User: Which surface of this PIN domain-containing protein from Microcystis does the nanobody cover?

Target: MNREPIVIDTNVFISFALSSTTTPALAVEYAINNFIILQSPATIGELVTKLLLPKFERYITLEQRRQLLVRILEISLLIRPTDHTEICRDRDDNKFLNLATSGEARYLITGDNDLLILQRYGKTEIVTPREFLKIVRR

Starting nanobody: EVKLVESGGGLVQPGGSLRLSCAASGSLSSFFAIGWYRQTPGKQRDLVADISGGGDTYYGDSVKGRFTISRDNTKNTVYLQMNSLKPEDTAVYYCYGLNHLATDYWGQGTQVTVSS

A model of the two together, with the target as the first chain:
Amino acid sequence: MNREPIVIDTNVFISFALSSTTTPALAVEYAINNFIILQSPATIGELVTKLLLPKFERYITLEQRRQLLVRILEISLLIRPTDHTEICRDRDDNKFLNLATSGEARYLITGDNDLLILQRYGKTEIVTPREFLKIVRR
Amino acid sequence: EVKLVESGGGLVQPGGSLRLSCAASGSLSSFFAIGWYRQTPGKQRDLVADISGGGDTYYGDSVKGRFTISRDNTKNTVYLQMNSLKPEDTAVYYCYGLNHLATDYWGQGTQVTVSS
Repeated sequence: MNREPIVIDTNVFISFALSSTTTPALAVEYAINNFIILQSPATIGELVTKLLLPKFERYITLEQRRQLLVRILEISLLIRPTDHTEICRDRDDNKFLNLATSGEARYLITGDNDLLILQRYGKTEIVTPREFLKIVRR
Repeated sequence: EVKLVESGGGLVQPGGSLRLSCAASGSLSSFFAIGWYRQTPGKQRDLVADISGGGDTYYGDSVKGRFTISRDNTKNTVYLQMNSLKPEDTAVYYCYGLNHLATDYWGQGTQVTVSS
């Protein structure tokens, strides 16, 4: 594959599940078609936990959410971060940075301001869905 | 950061009406869904109603037919019209928003008391 690796924040995936026409949804769809989506056990665990929360049932059914999870996992490349990674001790915010570093991701798509303030982490550009689409559609 | 500020709570007699307002400090278009939860002491927050960006509405079973949610995008405000109020509607009412990145936003709450 000549496609570059990319990391997508859990909340951006949830936004994709909630609507197909928003900027986050368009960014995810572009990434699915043009990049190699990375996942780790930590990011998979968070995605499963958050996407299956009962509060989403009134917007999308459990069956639809399970089908989306299956699709995401089928297209994703699993990365298992190693003990050699020198990422911050607090793994709640850093699981995406660890994944991006370990998988040499070109982009990390997120709406989390704590990640966005970094702008870049190693070779990974940290961008909003809107910024990502602006870059890749030029 | 977007803030949600409730107003319009108060004391009302059974059978009466009250209108709650939730003013957003930014555009309502930033929310996938926005609405109202309520909480009585010692219980979890229960969904009262919400309205999506597309206009679809949802109501909890106990308020269906009595409460109406609406939005005014020019004022960045969401309203909850509460009619035929009952003592069991007594609670703190919280404005709640789910943005397009699935982040939760909560207001500080406004007390509604339905009593003779």

Model: A mostly helical patch, including target Asn11, Ile14, Ser15, Leu18, Pro24, Lys55, Arg58 and Tyr59. All structures and outcomes here are computed predictions, and none is an assay measurement. Numbering is sequential along each chain, not by an antibody scheme. Each trial is compared with the reference, the best design so far.

User: Binder Phe32, in CDR1, rests against target Leu18 and Tyr59. Should F32D be avoided?

Model: Yes, predicted binding drops. The variant has no reliable placement, probably because a charged carboxylate suits this greasy surface poorly.

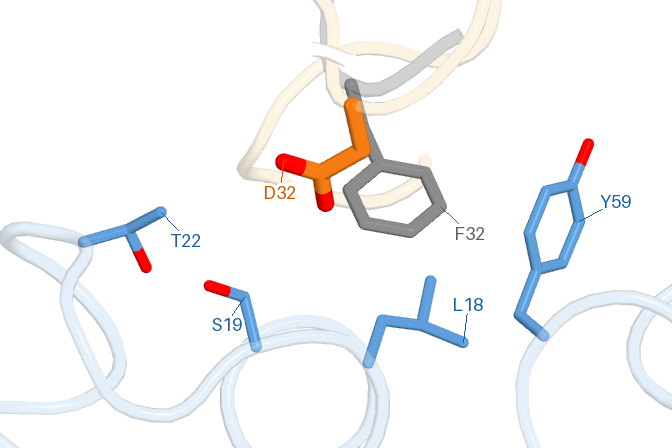
F32D near target Leu18 and Tyr59, with the old side chain gray, the new one orange and target residues blue. Here and below, any dashes link polar atoms that lie close in one sampled model; the text goes by what most predictions agree on, which may be fewer bonds.

User: Binder Asp50, in CDR2, forms a salt bridge with target Arg58 and a hydrogen bond with target Tyr59. Does D50Y make the binder stickier?

Model: No, it is predicted to be less sticky, with an uncertain pose. Tyrosine is bulkier and cannot supply the charge that pairs with the arginine.

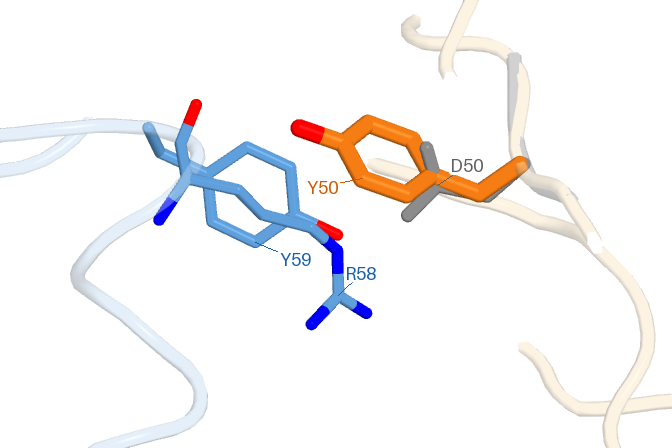
D50Y laid onto the earlier design's pose, with target Arg58 and Tyr59.

User: Binder Ala33, in CDR1, touches target Tyr59. True or false: A33L would cost some binding.

Model: True, the model loses binding and finds no convincing arrangement. There may be room for little more than a methyl group.

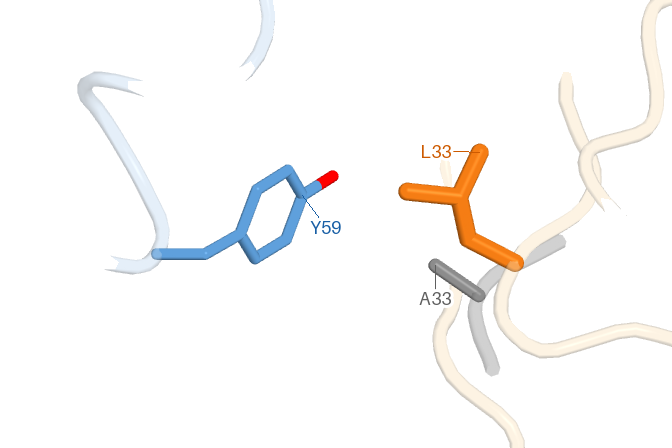
A33L beside target Tyr59.

User: Binder Asn99, in CDR3, has no lasting target contact. Does N99S raise, lower or preserve binding?

Model: It raises predicted binding and joins the reference. Serine makes no lasting contact either, but binder Leu101 now reaches target Pro129, so the loop may settle differently.

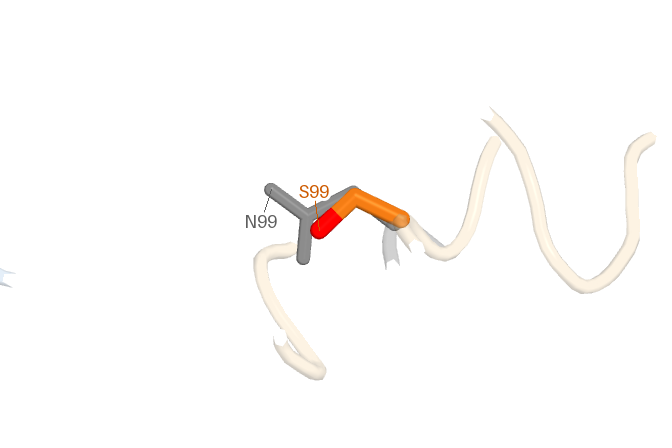
N99S, with no target residue close enough to draw.

User: Back at binder Phe32, against target Leu18 and Tyr59, would F32V outcompete the reference?

Model: No, it is predicted to lose by a wide margin. No dependable pose emerges. Valine is hydrophobic but probably too short to replace the ring.

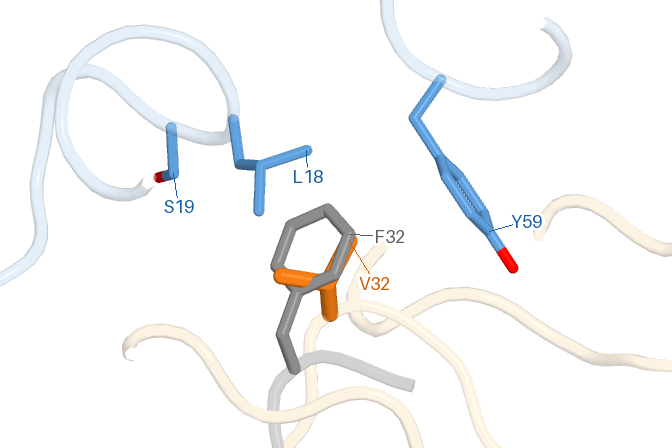
F32V near target Leu18, Ser19 and Tyr59.

User: Binder Leu101, in CDR3, lies on target Pro24 and Pro129. Does L101I tighten or loosen the modelled complex?

Model: It loosens it greatly, leaving the placement uncertain. Isoleucine is the same size but branches nearer the backbone, which may spoil the fit against the prolines.

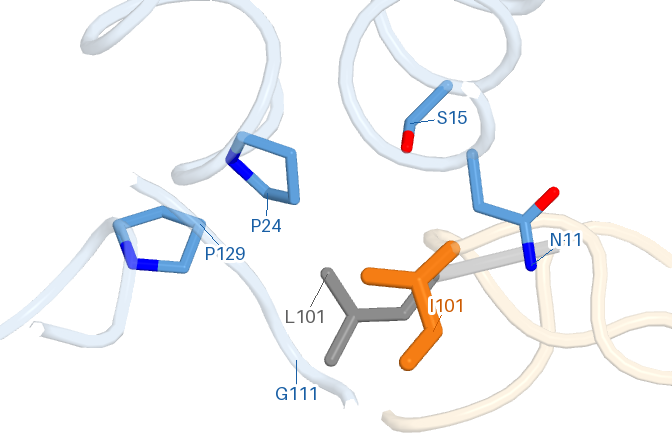
L101I with target Asn11, Ser15, Pro24 and Pro129.

User: Binder Leu98, in CDR3, grazes target Leu18, Phe56 and Tyr59. Should L98R be avoided?

Model: Yes, predicted binding drops sharply, with no trustworthy pose. A long, charged side chain probably fits badly in this hydrophobic recess.

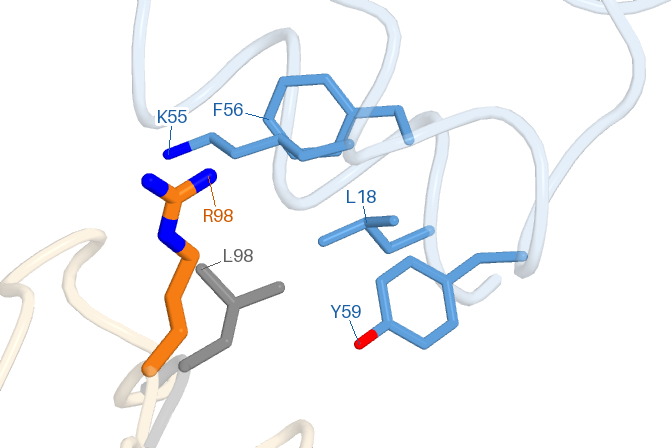
L98R laid onto the earlier design's pose, with target Leu18, Lys55, Phe56 and Tyr59.

User: At that same lightly touching leucine, does L98V make the binder stickier?

Model: No, much less sticky in the model, and again without a settled pose. Both replacements together suggest that leucine's shape matters as well as its greasiness.

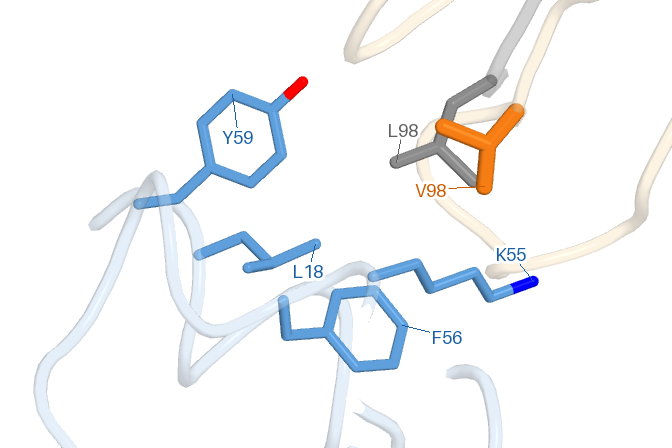
L98V near target Leu18, Phe56 and Tyr59.

User: Binder His100, in CDR3, touches target Thr22 and hydrogen-bonds through its backbone to target Ser15. True or false: H100Q would cost some binding.

Model: False, it gains predicted binding, so the reference becomes N99S/H100Q. The backbone bond stays and the Thr22 contact goes. A flexible polar side chain may sit more easily here than a ring.

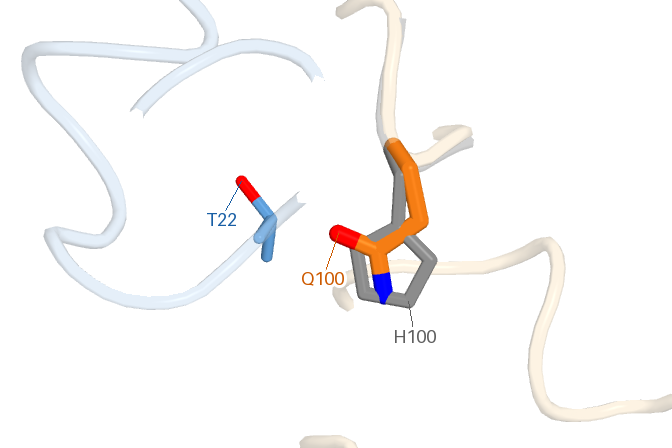
H100Q beside target Thr22.

User: Binder Thr103, in CDR3, just brushes target Asn11. Does T103R raise, lower or preserve binding?

Model: It roughly preserves predicted binding and is not carried forward. Arginine skims target Asn11, Gly111, Asp112 and Asn113, apparently too loosely to help.

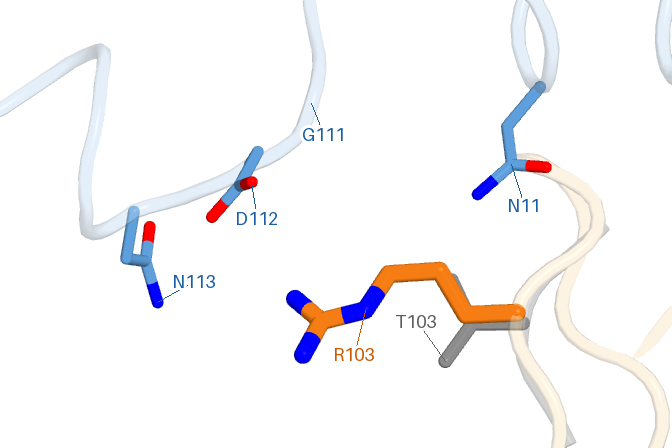
T103R with target Asn11, Gly111, Asp112 and Asn113.

User: Binder Ser52, in CDR2, makes no persistent target contact. Would S52T outcompete the reference?

Model: Yes, it is predicted to win by a wide margin, making the reference S52T/N99S/H100Q. Threonine meets target Tyr59. Binder Tyr58 also gains contact with that ring, plus a hydrogen bond to the backbone of target Arg58. The added methyl plausibly fills a gap and seats CDR2 more closely.

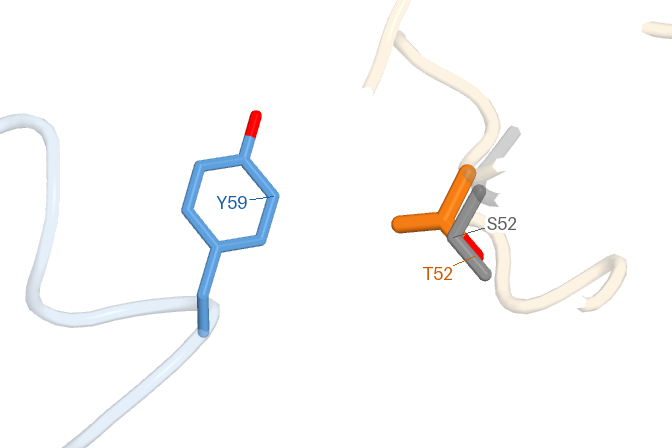
S52T beside target Tyr59.

User: Returning to binder Ala33, against target Tyr59, does A33I tighten or loosen the modelled complex?

Model: It loosens it severely, and the pose is unresolved. As with leucine, the likely trouble is crowding.

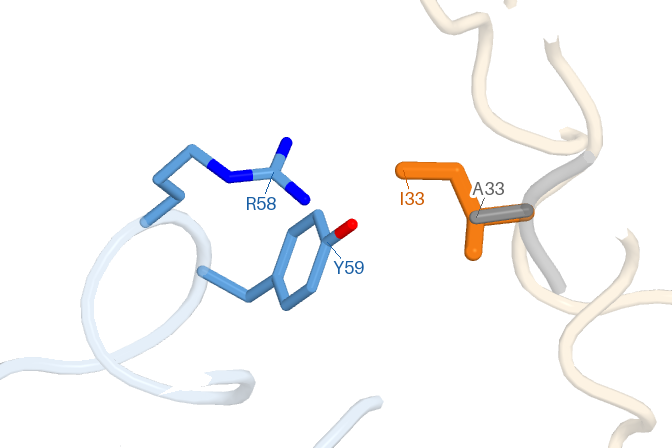
A33I near target Arg58 and Tyr59.

User: Binder Tyr96, at the base of CDR3, makes glancing contact with target Lys55. Should Y96D be avoided?

Model: Yes, predicted binding drops. Aspartate forms no lasting target contact despite the nearby lysine, though binder Asp50 gains packing against target Arg58. The contacts don't really explain the loss.

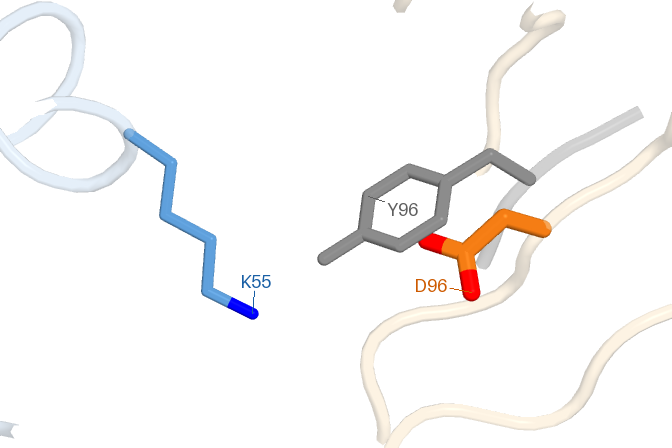
Y96D near target Lys55.

User: Binder Tyr58, in CDR2, lies against target Arg58 and Tyr59 and hydrogen-bonds to the arginine's backbone. Does Y58G make the binder stickier?

Model: No, far less sticky by prediction. Glycine keeps none of these contacts, which probably accounts for the loss.

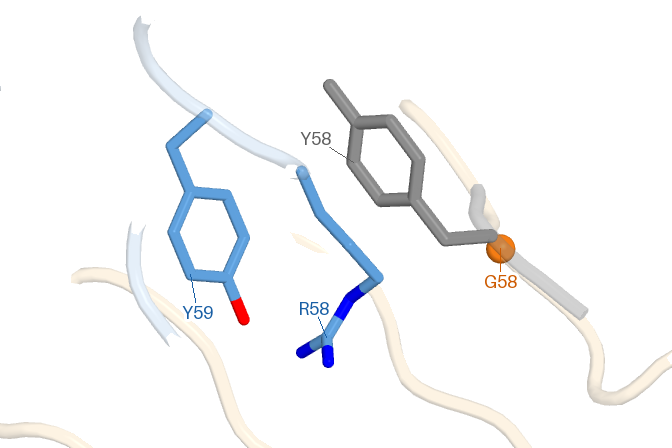
Y58G with target Arg58 and Tyr59.

User: Take binder Phe32 again, spanning target Leu18 and Tyr59. True or false: F32L would cost some binding.

Model: True, much predicted binding is lost. Leucine keeps Leu18 but misses Tyr59, and binder Tyr58 loses its Tyr59 contact and its hydrogen bond. Binder Leu98 now meets target Tyr59 and binder Gln100 meets target Thr22, suggesting that the interface shifts without recovering.

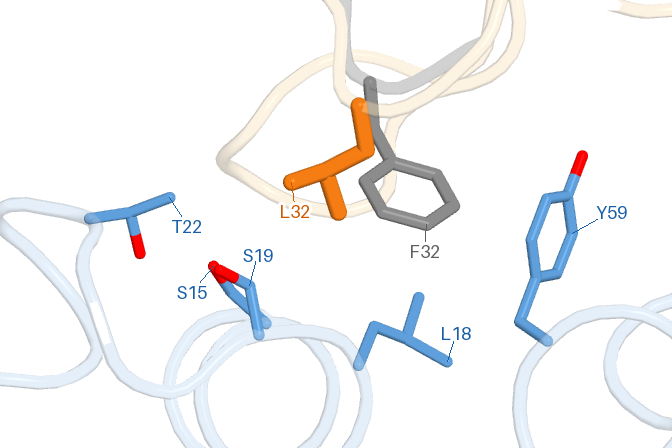
F32L with target Leu18, Thr22 and Tyr59.

User: At that same phenylalanine, does F32W raise, lower or preserve binding?

Model: It lowers predicted binding. Tryptophan still touches target Leu18 and Tyr59, so the contacts give no clear reason. With smaller residues also losing, phenylalanine seems the closest fit.

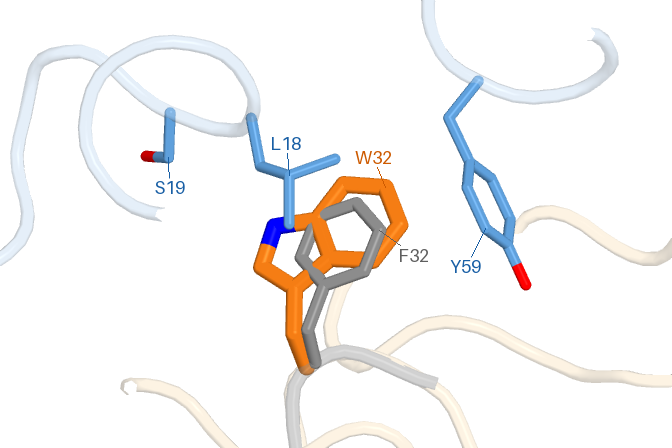
F32W near target Leu18, Ser19 and Tyr59.

User: Binder Gln100 holds target Ser15 through its backbone. Would Q100F outcompete the reference?

Model: No, it is predicted to lose heavily. The backbone bond remains, phenylalanine leans on target Thr22, and binder Leu98 gains contact with target Tyr59. Histidine also touches Thr22 and trails glutamine, so a ring there may push the loop out of position.

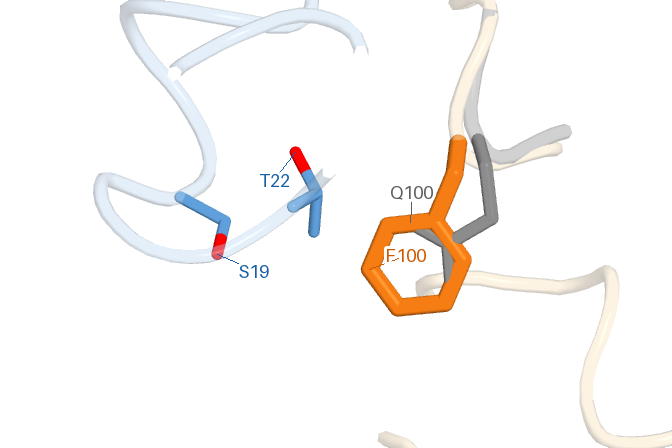
Q100F beside target Ser19 and Thr22.

User: Which design comes out best overall?

Model: S52T/N99S/H100Q, with a confidently modelled interface and far better predicted binding than the start.

Final nanobody: EVKLVESGGGLVQPGGSLRLSCAASGSLSSFFAIGWYRQTPGKQRDLVADITGGGDTYYGDSVKGRFTISRDNTKNTVYLQMNSLKPEDTAVYYCYGLSQLATDYWGQGTQVTVSS

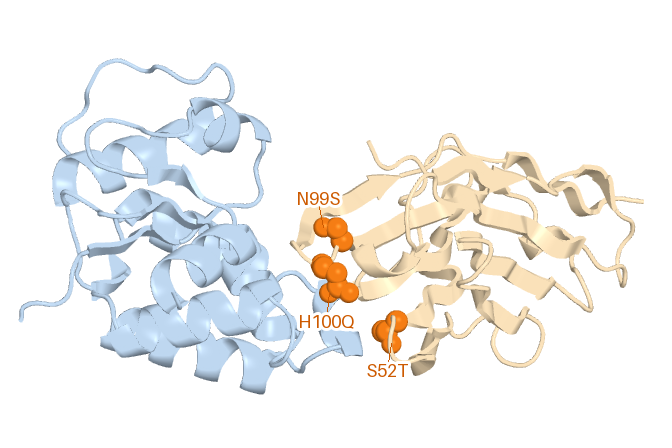
The final complex, with the target pale blue, the binder pale orange and the side chains that differ from the start as orange spheres.

User: What does this target want from a binder?

Model: The predictions favor a close fit around target Arg58 and Tyr59: phenylalanine at binder position 32, a small alanine at 33, a negatively charged aspartate at 50, threonine at 52 and tyrosine at 58. Binder framework residues Tyr37 and Leu47 also hold the arginine, though neither is varied here.

In the binder's CDR3, they favor Leu98 against target Phe56, Leu101 against target Pro24 and Pro129, a small serine at 99, flexible glutamine at 100 and the original Tyr96. Binder Ala102 contacts target Asn11 and Ile14, and binder Asp104 pairs with target Lys55, both untested. Position 103 tolerates arginine without gain.

They argue against charge at binder positions 32 and 98, bulk at 33 and rings at 100. Even mild hydrophobic swaps at 32, 98 and 101 weaken predicted binding, so shape appears to matter as much as chemistry.